Mutating an antibody Fv against MafB

The target is MafB from Pseudomonadota: MAGGNKSLKIGTQSVEKSTGRTIPNNLKEQLAMEEVKANPQGKTPARIPPMSDTKNGWLAKDGWVKRVQNINKVEIHYIENTRTGEKTDFKFKD

The starting Fv, with heavy chain (HC) and light chain (LC) each numbered sequentially, is: VH: EVQLVESGGGLVQPKGSLKLSCAASGFTFSSSVMNWVRQAPGKGLEWVARILTKSNNYATYYADSVKDRFTISRDDSQSMLYLQMNNLKTEDTAMYYCVRLKILKTPEGMLLYFDYWGQGTLVTVSA VL: DIQMTQSTSSLSASLGDRVTISCRASQDIRNNLNWYQQKPDGTVKVLIYYTNNLYSGVPSRFSGSGSGTDYSLTISNLEQEDIATYFCQQMESLKVTFGGGTKLEIK

Predicted complex (target, then binder):
Amino acid sequence: MAGGNKSLKIGTQSVEKSTGRTIPNNLKEQLAMEEVKANPQGKTPARIPPMSDTKNGWLAKDGWVKRVQNINKVEIHYIENTRTGEKTDFKFKD
Amino acid sequence: EVQLVESGGGLVQPKGSLKLSCAASGFTFSSSVMNWVRQAPGKGLEWVARILTKSNNYATYYADSVKDRFTISRDDSQSMLYLQMNNLKTEDTAMYYCVRLKILKTPEGMLLYFDYWGQGTLVTVSA
Amino acid sequence: DIQMTQSTSSLSASLGDRVTISCRASQDIRNNLNWYQQKPDGTVKVLIYYTNNLYSGVPSRFSGSGSGTDYSLTISNLEQEDIATYFCQQMESLKVTFGGGTKLEIK
Repeated sequence: MAGGNKSLKIGTQSVEKSTGRTIPNNLKEQLAMEEVKANPQGKTPARIPPMSDTKNGWLAKDGWVKRVQNINKVEIHYIENTRTGEKTDFKFKD
Repeated sequence: EVQLVESGGGLVQPKGSLKLSCAASGFTFSSSVMNWVRQAPGKGLEWVARILTKSNNYATYYADSVKDRFTISRDDSQSMLYLQMNNLKTEDTAMYYCVRLKILKTPEGMLLYFDYWGQGTLVTVSA
Repeated sequence: DIQMTQSTSSLSASLGDRVTISCRASQDIRNNLNWYQQKPDGTVKVLIYYTNNLYSGVPSRFSGSGSGTDYSLTISNLEQEDIATYFCQQMESLKVTFGGGTKLEIK
């Protein structure tokens, strides 16, 4: 696979599976999500129960934690595996 | 300083294809959201396309007038932005500008504007 | 899509005059309104962002105002170098749009 690839998908946004809204309502939300994915600095709220999403397999015992990041009043949530550094389930908080 | 230099414009027949390039320098190109804007002769400015960064899988967005005919792409290793234009029509005749989207974060929100524009490259679609 | 209307397409004024250029959005754009200047040679530069913030290096005789759907650009003490076409632009929606432009001539 050669470097310097370009996207061949015309007019598409990547639609990732998520437990919440991933489609931005406006440009501010689109670019807030861009910033969160480029620089994830989310923090885990102190009063949140441990991860127990058995349907998706995201369990606290497997290293999964919830992260919350605010970008100029757009609240974005994701989960992070503290063992692997994997981040997924990015979504807007309505 | 920041420079955006477009190239690849020219005369092309309807239904033809053309690929525009924009060489970027003076900033971290790979971290910047980039756009194409065009202006038909004697007309106003029209946004054409936007491409996000690698962190958002280079997601792309298009004006309805060019969707499914134009493809925006980028090569971050060479700091290059591209616009592949297929099935060209006479109404695509325009000066094409490479533009950087500035994202200014403030306590009251994000402020967004096109802070740097290239000089443009002329595309003429004529039978 | 949000339509941007500059009802005046061409404007003629004298040196030293105060000129106001109007811009109307088809819906509330929450002050996400920018102004650009296009010189006769085709070069485009940002003048004002977010309704009333003057971009660095832009002369203080330029100012912006407005809210909701109604916005304006004011140029005081008009100078020869202000010969240009002025475009408003919304950045509220995913598909950004420009006004049709107001061409300013000095006479």

Every structure and every verdict on binding here comes from computation rather than measurement.

1. We begin with serine in place of HC Arg50 and asparagine in place of HC Leu112, and get a far poorer predicted binder. In the starting design, our baseline, HC Arg50 hydrogen-bonds to MafB Gln30, and HC Leu112 rests against MafB Leu27 and Leu31. The mutant cannot be placed reliably. Shortening the arginine and putting a polar amide beside leucines could both hurt.

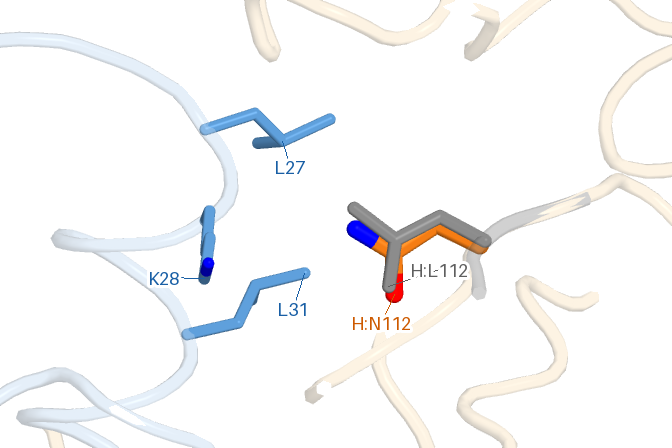
Asparagine (orange) in place of HC Leu112 (gray), laid onto the baseline pose, with MafB Leu27, Lys28 and Leu31 in blue. Each close-up shows one of several predicted models, with close polar atoms joined by dashes; the text follows the consensus of the predictions, so the two can differ.

2. With tryptophan in place of LC Leu94, the Fv is a poorer predicted binder. The leucine lies against MafB Asn26 and Gln30, where a double ring may be too bulky, though the mutant's pose is too uncertain to tell.

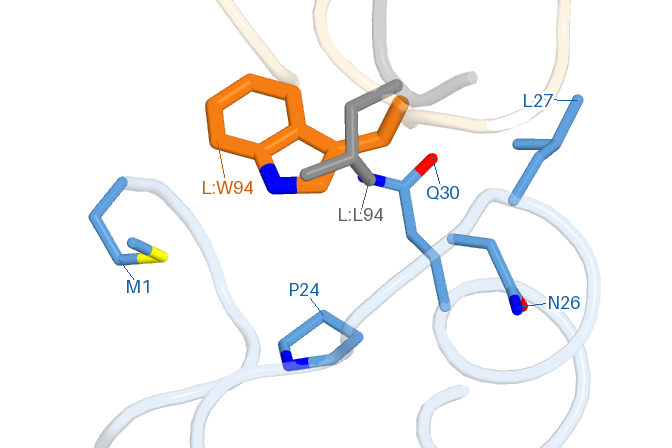
Tryptophan in place of LC Leu94, with MafB Pro24, Asn26 and Gln30.

3. Serine in place of HC Arg50, now with leucine in place of HC Gly109, makes a far poorer predicted binder. The glycine only grazes MafB Asn72, and the mutant has no dependable pose. Both mutants lacking the arginine fare badly, suggesting that its bond to MafB Gln30 matters, although neither isolates it.

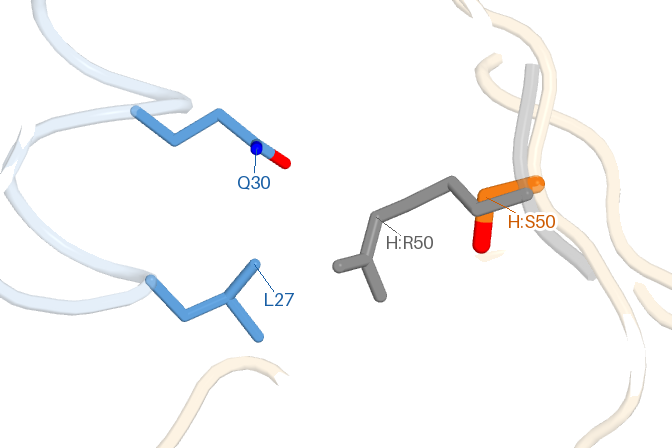
Serine in place of HC Arg50, laid onto the baseline pose, with MafB Leu27 and Gln30.

4. Arginine in place of LC Ser93 gives a poorer predicted binder. The serine just brushes MafB Leu27, and no trustworthy pose emerges for the mutant, so the contacts leave this loss unexplained.

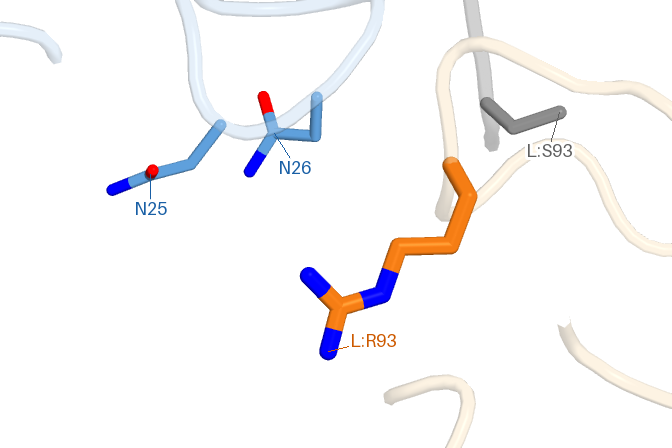
Arginine in place of LC Ser93, with MafB Asn25 and Asn26.

5. Now take serine in place of HC Ile103 and isoleucine in place of LC Met91: predicted binding is about unchanged. The old side chains meet MafB Leu31 and Leu27, respectively. The mutant docks differently, with no lasting contact for the serine and a backbone hydrogen bond from LC Ile91 to MafB Arg83. The tie therefore says little about the original site, and we keep the starting design.

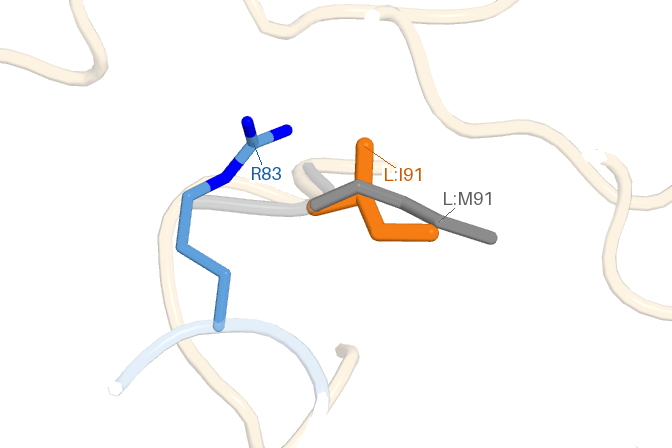
Isoleucine in place of LC Met91, with MafB Arg83 and the old binder laid onto the new pose.

6. Phenylalanine in place of HC Leu101 yields a better predicted binder, which becomes the baseline. The leucine touches MafB Leu31, while the ring reaches both Leu27 and Leu31, probably covering this hydrophobic helix face more fully. The pose also shifts. The backbones of HC Thr106 and HC Met110 gain hydrogen bonds to MafB Asn72 and Lys28, respectively, and LC Asn32 bonds to that lysine too.

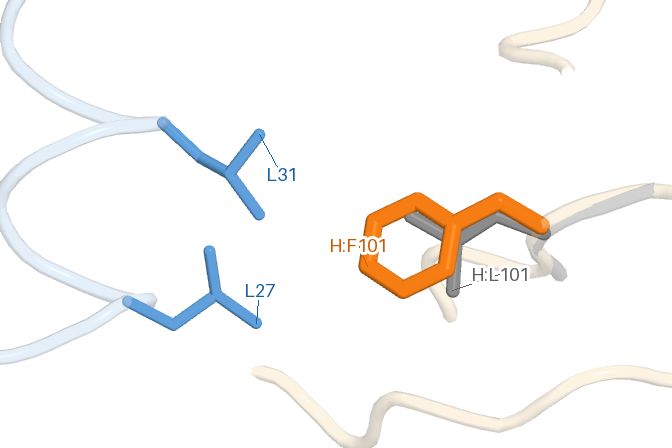
Phenylalanine in place of HC Leu101, with MafB Leu27 and Leu31 and the old binder laid onto the new pose.

7. The mutant with tryptophan in place of HC Tyr58 and valine in place of HC Phe101 is a far poorer predicted binder. Its pose is unresolved. The tyrosine has no persistent target contact, whereas the phenylalanine spans MafB Leu27 and Leu31. Valine is plausibly too short for that job, but the tryptophan may share the blame.

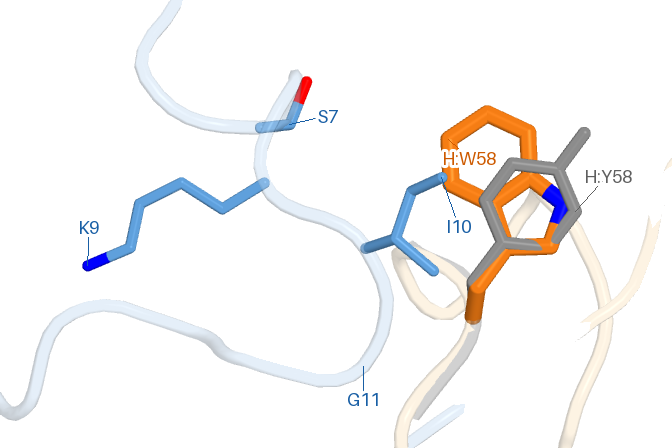
Tryptophan in place of HC Tyr58, laid onto the baseline pose, with MafB Ser7, Lys9, Ile10 and Gly11.

8. Glutamine in place of HC Glu108 leaves predicted binding much as it was. Either side chain only skims MafB Lys73, so the charge seems to matter little in this baseline. The bond from HC Thr106 to MafB Asn72 disappears without evident cost. The mutation is not kept.

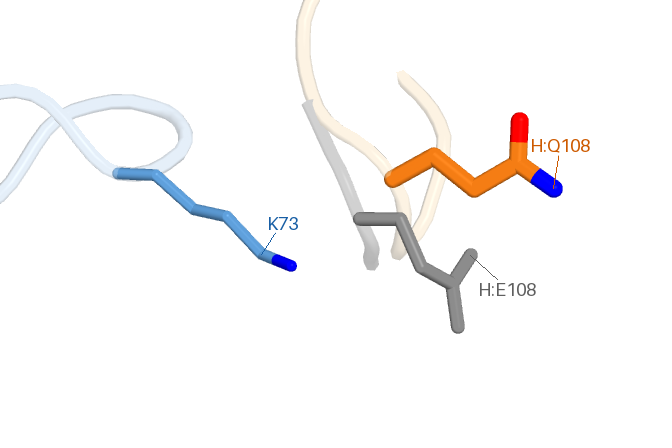
Glutamine in place of HC Glu108, with MafB Lys73.

9. Phenylalanine in place of HC Tyr58 and methionine in place of LC Leu94 produce a comparable predicted binder. Neither ring at HC position 58 holds a target contact. The leucine sits against MafB Pro24, Asn26 and Gln30, while the methionine, in a different pose, touches MafB Thr84 and bonds backbone to backbone with Thr82. The baseline stands.

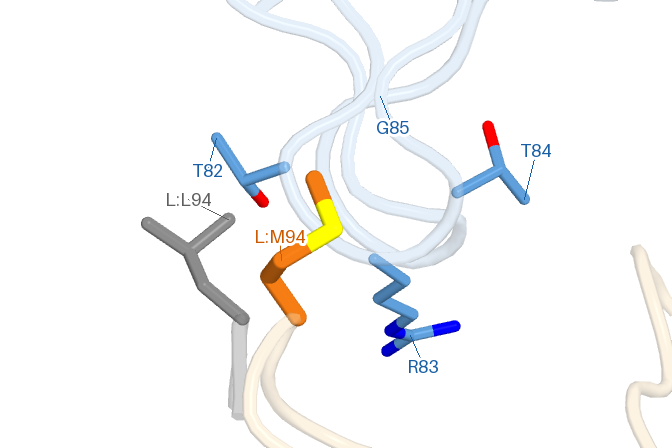
Methionine in place of LC Leu94, with MafB Thr82 to Gly85 and the old binder laid onto the new pose.

10. With histidine in place of HC Leu52 and serine in place of LC Arg30, predicted binding holds roughly level. The histidine trades packing against MafB Glu34 for a hydrogen bond to it. The serine gives up a glancing contact with MafB Asn26, and LC Leu94 leaves MafB Pro24. These changes may cancel, and neither mutation goes forward.

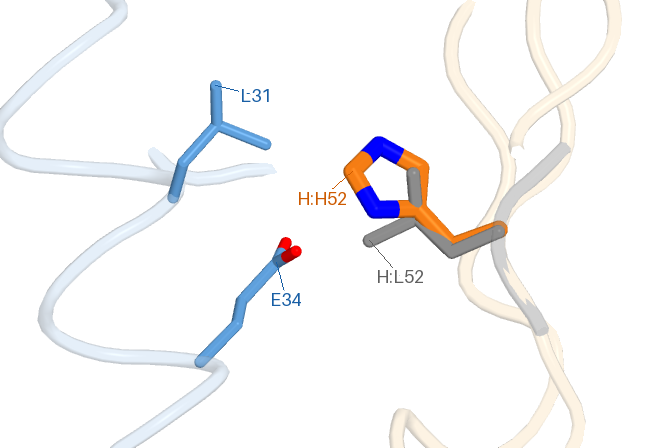
Histidine in place of HC Leu52, with MafB Leu31 and Glu34 and the old binder laid onto the new pose.

11. Putting phenylalanine in place of both HC Met110 and LC Leu94 gives us a poorer predicted binder. The flexible methionine nestles among MafB Lys28, Leu31, Ala32 and Asn72, and the leucine meets MafB Pro24, Asn26 and Gln30. The mutant sits elsewhere, with backbone hydrogen bonds from HC Phe110 to MafB Asp62 and Arg83, and from LC Phe94 to MafB Thr82. One or both rigid rings may fit the original site badly.

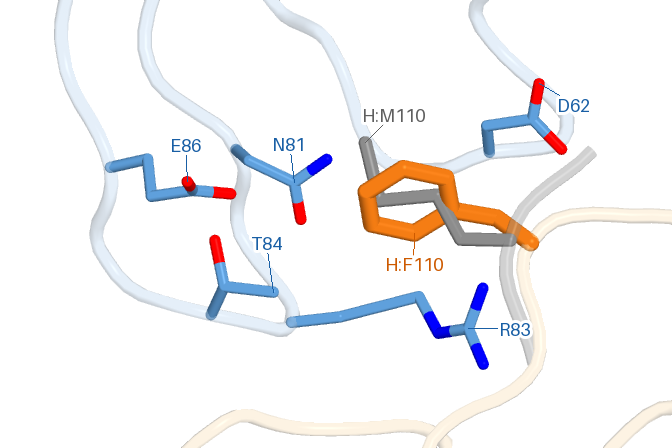
Phenylalanine in place of HC Met110, with MafB Asp62 and Arg83 and the old binder laid onto the new pose.

12. Glycine in place of HC Ser55 and threonine in place of HC Gly109 make a better predicted binder, and both join the baseline. HC position 55 grazes MafB Ala38 before and after. Where HC Gly109 merely brushes MafB Asn72 and Lys73, threonine hydrogen-bonds to MafB Lys28 and, through its backbone, to Asn72. HC Met110 loses its own bond to that lysine. The threonine's polar contacts could explain the gain, but neither mutation is tested alone.

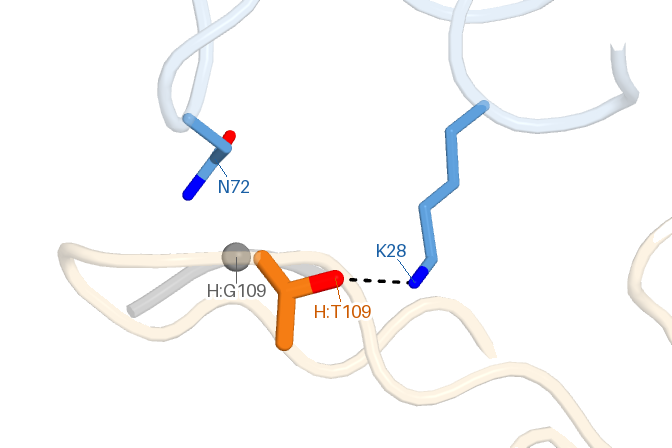
Threonine in place of HC Gly109, with MafB Lys28 and Asn72.

13. From alanine in place of HC Leu52 and serine in place of HC Thr53 comes a better predicted binder, our new baseline. Alanine gives up most of the leucine's contact with MafB Glu34, and HC position 53 has no stable contact either way. Nearby, HC Asn56 now hydrogen-bonds to that glutamate's side chain instead of its backbone, and leans on MafB Ala38. The HC Gly55 backbone gains a bond to MafB Asn39. Smaller side chains may let this loop settle against the helix.

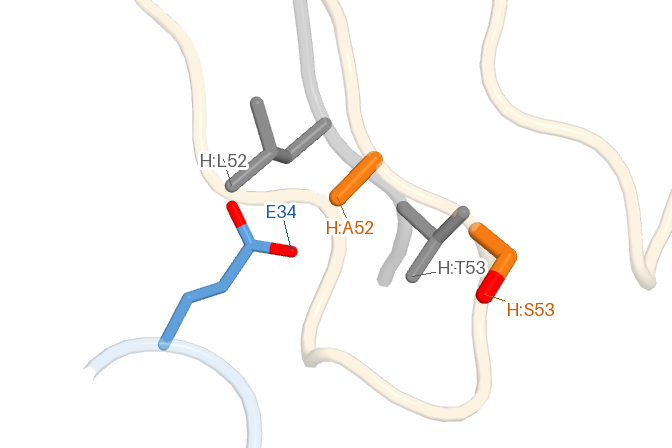
Alanine in place of HC Leu52 and serine in place of HC Thr53, with MafB Glu34.

14. Aspartate in place of HC Ser31 makes little difference to predicted binding. Neither residue steadily engages MafB, which probably explains why the added charge is tolerated. We stay with the baseline.

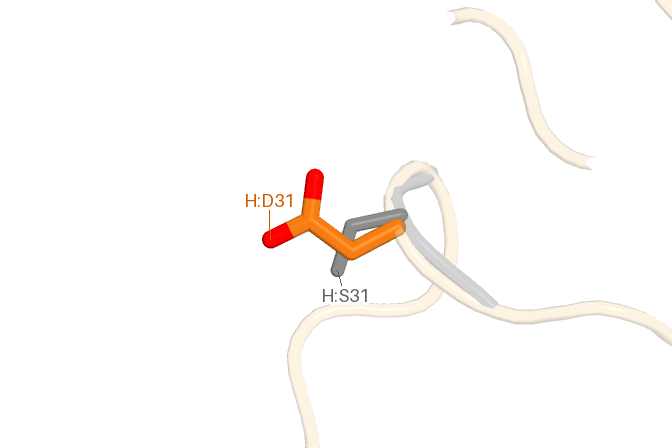
Aspartate in place of HC Ser31, with no MafB residue close enough to draw.

15. With serine in place of HC Asn56, we have a similar predicted binder, and the baseline is retained. The shorter serine still touches MafB Glu34, but loses the hydrogen bond to it and the contact with MafB Ala38. The bond from HC Gly55 to MafB Asn39 also goes. These contacts thus appear dispensable, and are unlikely to explain the gain in mutant 13 by themselves.

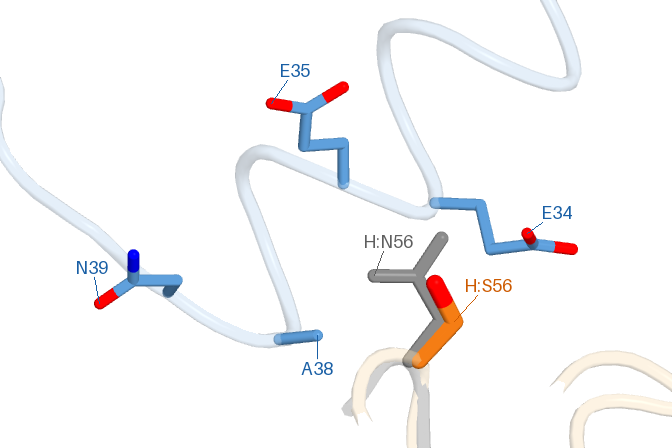
Serine in place of HC Asn56, with MafB Glu34, Glu35, Ala38 and Asn39.

The best design overall is mutant 13, a far better predicted binder than the start, with a confidently modelled interface. It carries HC Ala52, Ser53, Gly55, Phe101 and Thr109, and an unchanged LC: VH: EVQLVESGGGLVQPKGSLKLSCAASGFTFSSSVMNWVRQAPGKGLEWVARIASKGNNYATYYADSVKDRFTISRDDSQSMLYLQMNNLKTEDTAMYYCVRFKILKTPETMLLYFDYWGQGTLVTVSA VL: DIQMTQSTSSLSASLGDRVTISCRASQDIRNNLNWYQQKPDGTVKVLIYYTNNLYSGVPSRFSGSGSGTDYSLTISNLEQEDIATYFCQQMESLKVTFGGGTKLEIK

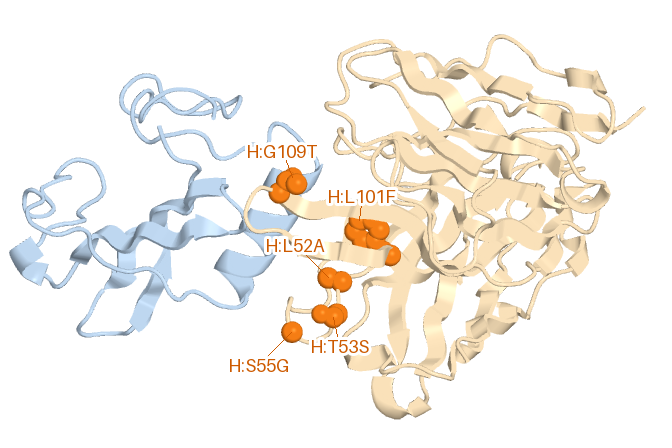
The final complex, with MafB pale blue, the Fv pale orange and side chains that differ from the start as orange spheres.

So what does MafB want from a binder? The predictions favor hydrophobic cover for its helical Leu27 and Leu31, supplied by HC Phe101, Ile103, Met110 and Leu112 and by LC Met91. At HC position 101, an aromatic ring outperforms leucine, the only gain traced to a single mutation.

Around that patch they favor polar partners: HC Arg50 for MafB Gln30, HC Tyr61 for MafB Glu34, and a salt bridge from HC Lys105 to MafB Glu35. Backbone hydrogen bonds link HC Thr109 to MafB Asn72 and LC Glu92 to MafB Leu27. Small residues at HC positions 52 and 53 are favored as a pair, as is HC Gly55 with Thr109.

The predictions argue against tryptophan at LC position 94 and arginine at LC position 93. More tentatively, because these mutations come in pairs, they also discourage shortening HC Arg50 or Phe101, making HC Leu112 polar, and putting phenylalanine at both HC position 110 and LC position 94.